User: What surface does this minibinder cover on its target, a cupin type-2 domain-containing protein from an Acidobacteriota bacterium?

Target: MWLRGLCSALALPIAAMLAGTSPASVQAQEDKPLVNLAANAKFGPAPNAPECFTIAVERGDPGSGPSVILARFAPACTAPFHWHTPSETAMIVSGSLQLQMKDGKPLVARRGDFAYLPSHHVHRATCLGAAPCLVFLSADAPFDIHWVDGAGQEISLDAALKGAKSAFPATRKPR

Starting binder: SEEERKLIRELFDKLKNEAGASDEDLEKLAEMFAEAKRVAAEEGDAGAYESFLRRLLSKSAEELLEIVKSYEPPE

This is the structural model for those sequences.
Amino acid sequence: MWLRGLCSALALPIAAMLAGTSPASVQAQEDKPLVNLAANAKFGPAPNAPECFTIAVERGDPGSGPSVILARFAPACTAPFHWHTPSETAMIVSGSLQLQMKDGKPLVARRGDFAYLPSHHVHRATCLGAAPCLVFLSADAPFDIHWVDGAGQEISLDAALKGAKSAFPATRKPR
Amino acid sequence: SEEERKLIRELFDKLKNEAGASDEDLEKLAEMFAEAKRVAAEEGDAGAYESFLRRLLSKSAEELLEIVKSYEPPE
Repeated sequence: MWLRGLCSALALPIAAMLAGTSPASVQAQEDKPLVNLAANAKFGPAPNAPECFTIAVERGDPGSGPSVILARFAPACTAPFHWHTPSETAMIVSGSLQLQMKDGKPLVARRGDFAYLPSHHVHRATCLGAAPCLVFLSADAPFDIHWVDGAGQEISLDAALKGAKSAFPATRKPR
Repeated sequence: SEEERKLIRELFDKLKNEAGASDEDLEKLAEMFAEAKRVAAEEGDAGAYESFLRRLLSKSAEELLEIVKSYEPPE
């Protein structure tokens, strides 16, 4: 009869094993076929970006590794001068996006137009249409945004947005 | 609405008086407003048109003129 007192040792390991089985929300990206319909895209805010700029993640995780995103600029939305750690490959899906490299002239890119932006290459973008601009973006490493002033010094998003309002462009006529 | 009319008036005044816009530039600005209003209605986004007007008004006069000169109506 006293041999039945050993039952208490059996309950401990089973309960602990069942509690921690579901980290599926932190799933590593698998290399599988994927089709995302544009009508189902879910746009949300991007870290350290203007509120008028939103993203839908198509593949990967831009916070931790390579990714493909669909970027949306509201009409007249500007991303002031900035750079990224990774190189950026872009194609315009719709709308008219004015893109300017730091040392270049503004160019207007439209559906089917392509842009490659090297790592650390300073650029800005403005959606010129009265409709949103949509841009396919691919990056081979975690995506970030580093806003800069006219001297190339890194500044906050708020400072960059203030500077864009008042500093267009320093190339105005001499006084 | 009255708020929209006020924003539109301010935008025309800014472009004309501060940037020295031509009649062609002012016509393009009017076309931009008409398109933005259609897009907002088609998307069912009641606030998008006013947000667009406010975003344009937040630009410098020179940037607003550059945006307007670059505008191409949809085909």

Advisor: It lies across several strands and loops, including the target's P75 to T78 and R124 to A130. Every structure and outcome here is a model's prediction, with nothing measured in a lab.

User: The first round is E35M. In binder helix 2, E35 rests against the target's A130. Any predicted binding penalty?

Advisor: Yes, a large one. The model can no longer place the binder reliably. Methionine could plausibly suit an alanine neighbor, so that contact doesn't explain the loss.

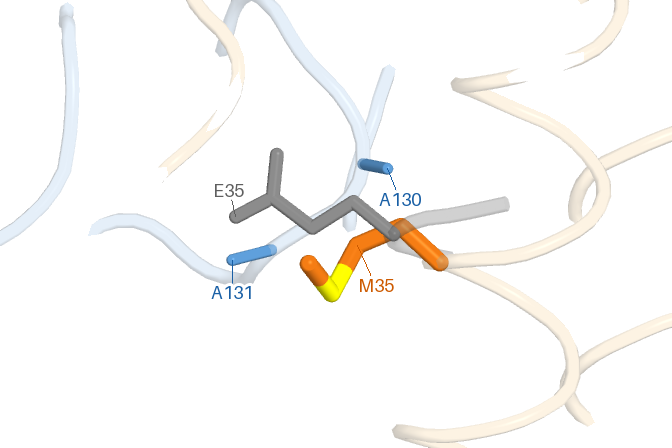
E35M near target A130 and A131, with the old side chain gray, the new one orange and target residues blue. These views use one predicted model apiece and draw its polar contacts as dashes; the discussion ignores those that don't recur across predictions.

User: In helix 4, I67 grazes the target's T126 and L128. Does I67A make the binder stick better in the model?

Advisor: Yes, and it becomes the running best. A67 only brushes L128, while binder M32 gains target G129 and binder V39 loses target A131. A smaller side chain may let the helices settle differently.

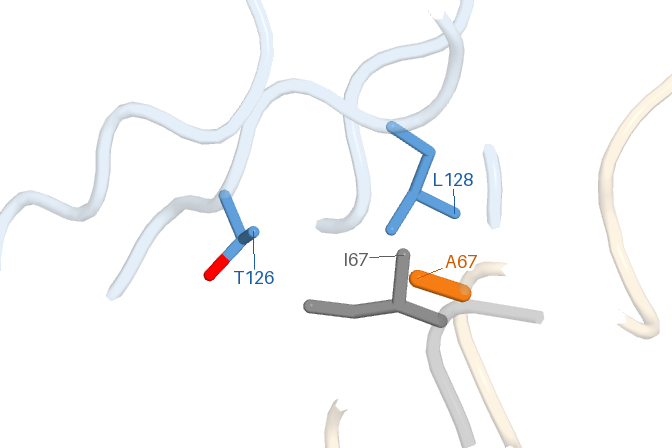
I67A beside target T126 and L128.

User: Next come E35L, S60W and Y71F. E35 meets target A130; in the binder's loops, S60 skims target K165, and Y71 skims G129 and A130. Weaker or stronger, as predicted?

Advisor: Much weaker, with no dependable placement. All three add hydrophobic character, but their effects can't be separated.

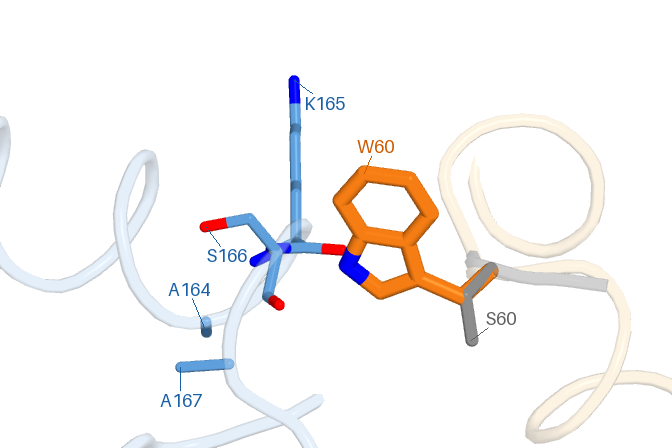
S60W laid onto the earlier design's pose, near target A164 to A167.

User: E66, in helix 4, hydrogen-bonds to target Q98. Does E66Y carry a predicted penalty?

Advisor: No, it brings a gain and joins the running best. Y66 lies against the target's Q98, V108 and L128. Covering that partly hydrophobic patch with a ring probably outweighs the lost hydrogen bond.

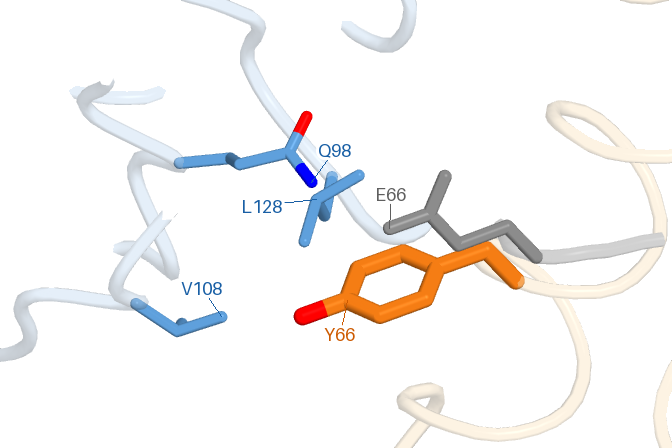
E66Y with target Q98, V108 and L128.

User: Also in helix 4, E63 forms a salt bridge with target R124. Is E63Q expected to improve binding?

Advisor: No, predicted binding worsens. Q63 loses the bridge and only grazes target F168. Glutamine is similar in size but neutral, which suggests the charge matters.

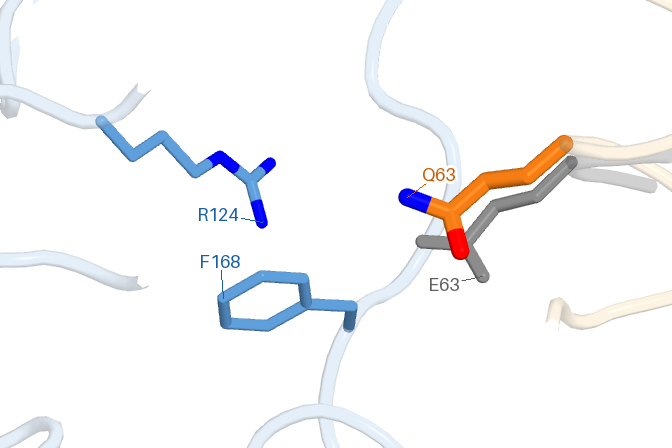
E63Q with target R124 and F168.

User: Now E35K, E43G and E63G. E35 touches target A130, while E43, in helix 2, and E63 form salt bridges with target R72 and R124. Is the prediction weaker or stronger?

Advisor: Far weaker, with no reliable pose. Removing the acidic partners of both arginines probably hurts, and glycine can loosen helices, though no mutation is isolated.

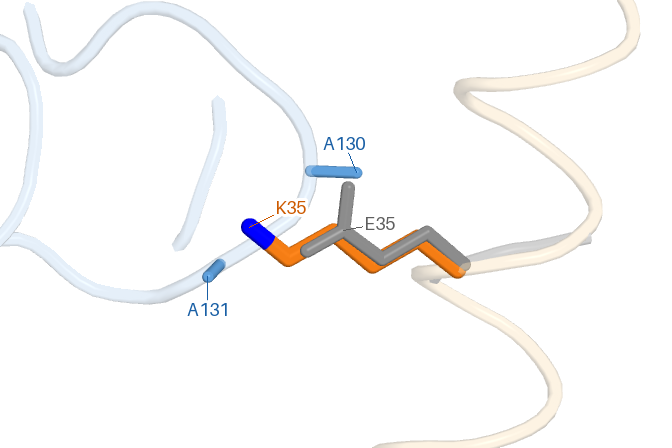
E35K laid onto the earlier design's pose, near target A130 and A131.

User: What about M32L, S58D and K69Q? M32, in helix 2, contacts target G129; S58, in helix 3, skims target K165; K69, in helix 4, has no lasting partner. Any modelled penalty?

Advisor: None; it's a gain, and all three enter the running best. L32 covers target G129 and A130, D58 still skims K165, and Q69 stays unpartnered. Binder Y66 and S70 gain target P174, while binder F52 loses target A130. The fit may be snugger, but no single mutation earns the credit.

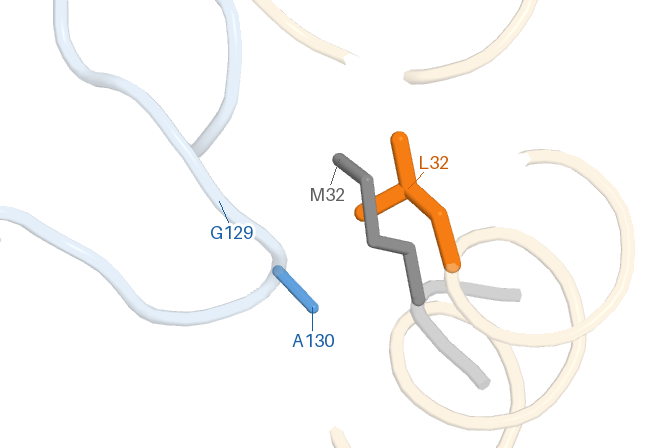
M32L with target G129 and A130.

User: L32 now sits against the target's G129 and A130. Does L32K tighten predicted binding?

Advisor: No, it weakens it greatly, leaving the placement uncertain. Glycine and alanine offer no countercharge, so lysine is probably hard to bury there.

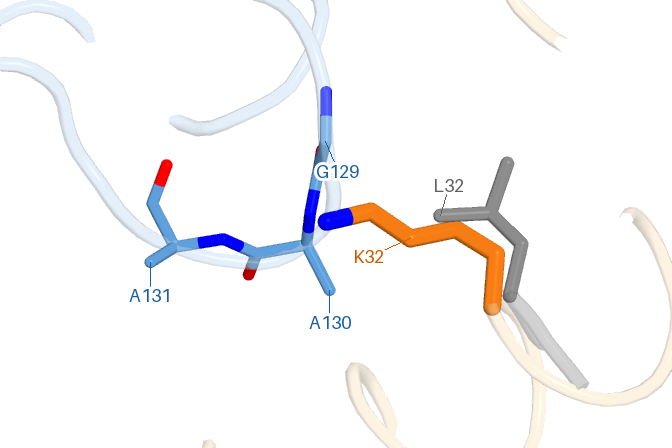
L32K laid onto the earlier design's pose, near target G129 to A131.

User: Binder Y71 now rests on target G129. Weaker or stronger in the model with Y71Q?

Advisor: Much weaker. Q71 finds no lasting contact, and binder Y66 loses target P174. A flat ring probably fits over the glycine's exposed backbone better than a flexible amide does.

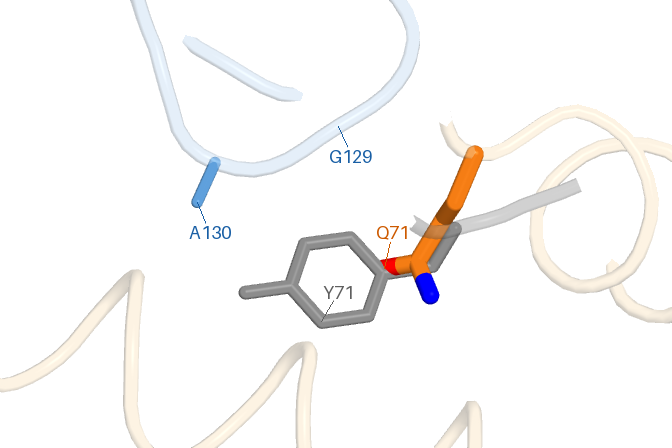
Y71Q with target G129 and A130.

User: Take E43N, E63R and S70Y. E43 pairs with target R72, E63 pairs with target R124 and touches F168, and S70, in helix 4, meets target P174. Any computed penalty?

Advisor: Yes, a heavy one, and no pose is trustworthy. Neither acid remains for its salt bridge, R63 could repel R124, and Y70 might crowd P174. Any of these could contribute.

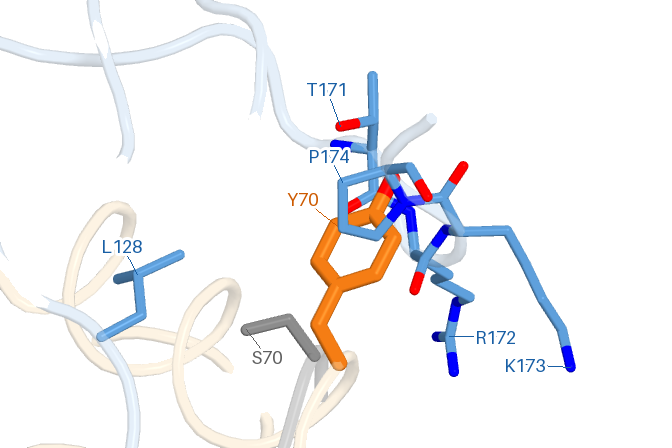
S70Y laid onto the earlier design's pose, near target L128 and T171 to P174.

User: Next are E43K, S60D and Q69N. E43 bridges to target R72, S60 brushes target K165 and A167, and Q69 has no regular partner. Is the binder predicted to hold better?

Advisor: No, far worse. K43 loses its partner. D60 leans on target K165, N69 grazes target R172 and K173, and binder L65 reaches R172. However, binder Y66 loses target L128 and P174, and binder S70 loses P174. Charge reversal near R72 is a plausible cause, though it isn't isolated.

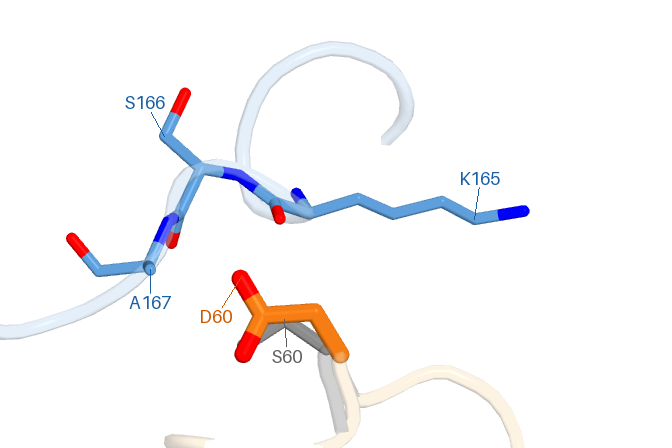
S60D with target K165 to A167.

User: Consider E35P, E62P and A67E. E35 touches target A130; in helix 4, E62 lies against target F168 and A67 skims target L128. Is binding expected to be weaker or stronger?

Advisor: Far weaker, with no settled placement. Prolines can disrupt helices, and E67 brings charge toward a leucine, but the blame can't be divided.

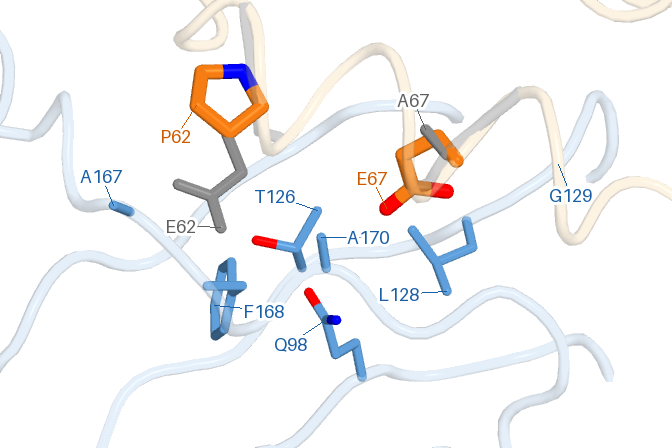
E62P and A67E laid onto the earlier design's pose, with target residues including T126, L128 and F168.

User: S60 only brushes the target's K165 and A167. Any predicted cost to S60G alone?

Advisor: Yes, a large one. G60 makes a backbone hydrogen bond with K165, but binder E43 loses its bridge to target R72, and binder Y66 loses target L128 and P174. Serine may hold this loop in a shape that positions the helices.

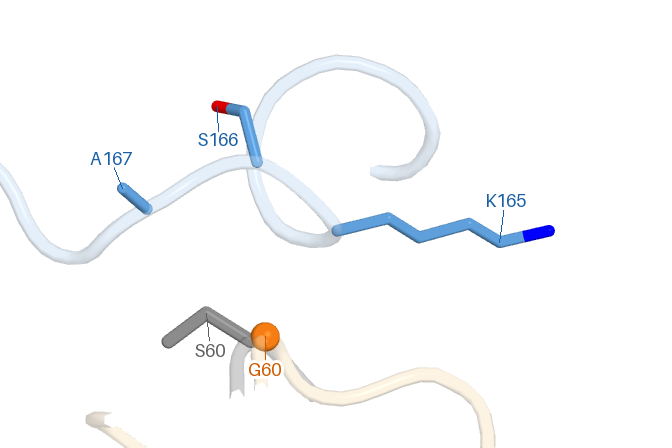
S60G with target K165 to A167.

User: Binder E62 lies against target F168. Does E62Y improve modelled binding?

Advisor: No, it makes it much worse. Y62 merely grazes F168, the binder shifts, and its Y66 and S70 lose target P174. The ring may be too bulky to fit as glutamate does.

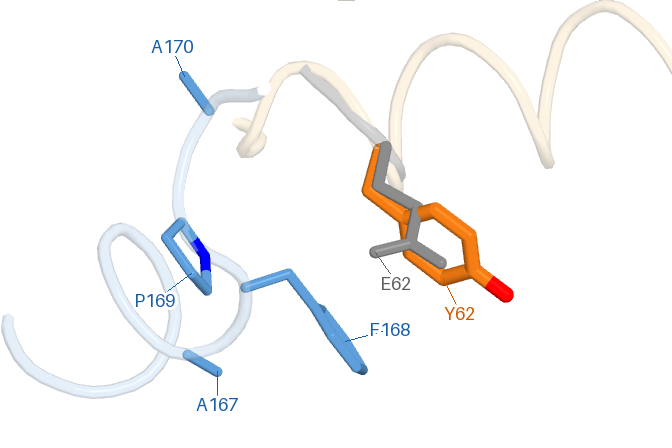
E62Y with target A167 to A170.

User: Now L32W, L56V and D58Y. L32 covers target G129 and A130; in helix 3, L56 contacts target A76 and D58 skims target K165. Weaker or stronger, by prediction?

Advisor: Much weaker. W32 contacts target A76, L128 and G129, hydrogen-bonding to the G129 backbone, while V56 only grazes A76 and Y58 grazes target L161. The binder shifts: its V39 gains target A130, but Y66 loses L128 and P174, and S70 loses P174. Added bulk and a shortened side chain may both alter the seating.

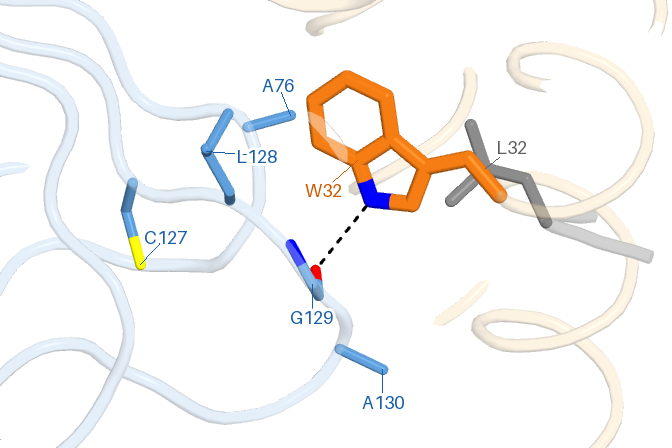
L32W with target A76 and C127 to A130.

User: Which design comes out best overall?

Advisor: The one carrying M32L, S58D, E66Y, I67A and K69Q. It has a confidently modelled interface and far better predicted binding than the start.

Final binder: SEEERKLIRELFDKLKNEAGASDEDLEKLAELFAEAKRVAAEEGDAGAYESFLRRLLDKSAEELLYAVQSYEPPE

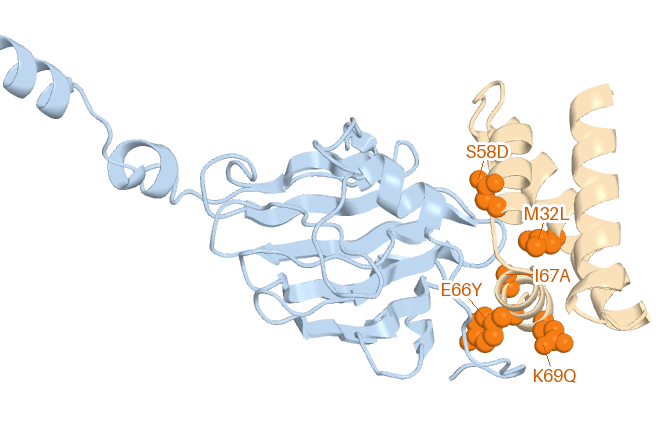
The final complex, with the target pale blue, the binder pale orange and side chains that differ from the start as orange spheres.

User: What does this target want from a binder?

Advisor: The predictions favor an aromatic ring at binder position 66, over the target's Q98, V108, L128 and P174, and a small residue at 67. Against the target's G129 and A130, they favor a medium hydrophobic side chain at 32, with tyrosine at 71 on G129. They favor an acid at 63 for target R124 and, less certainly, at 43 for target R72.

Binder F52, R55, L56 and K59 contact the target's P75 to T78, with R55 and K59 supplying hydrogen bonds, though none is varied alone. The predictions also favor keeping the binder's E35, S60 and E62, despite their modest contacts. They count against lysine at 32, methionine at 35, glycine at 60, tyrosine at 62, and glutamine at 63 or 71, and against new local contacts that come at the expense of Y66's packing.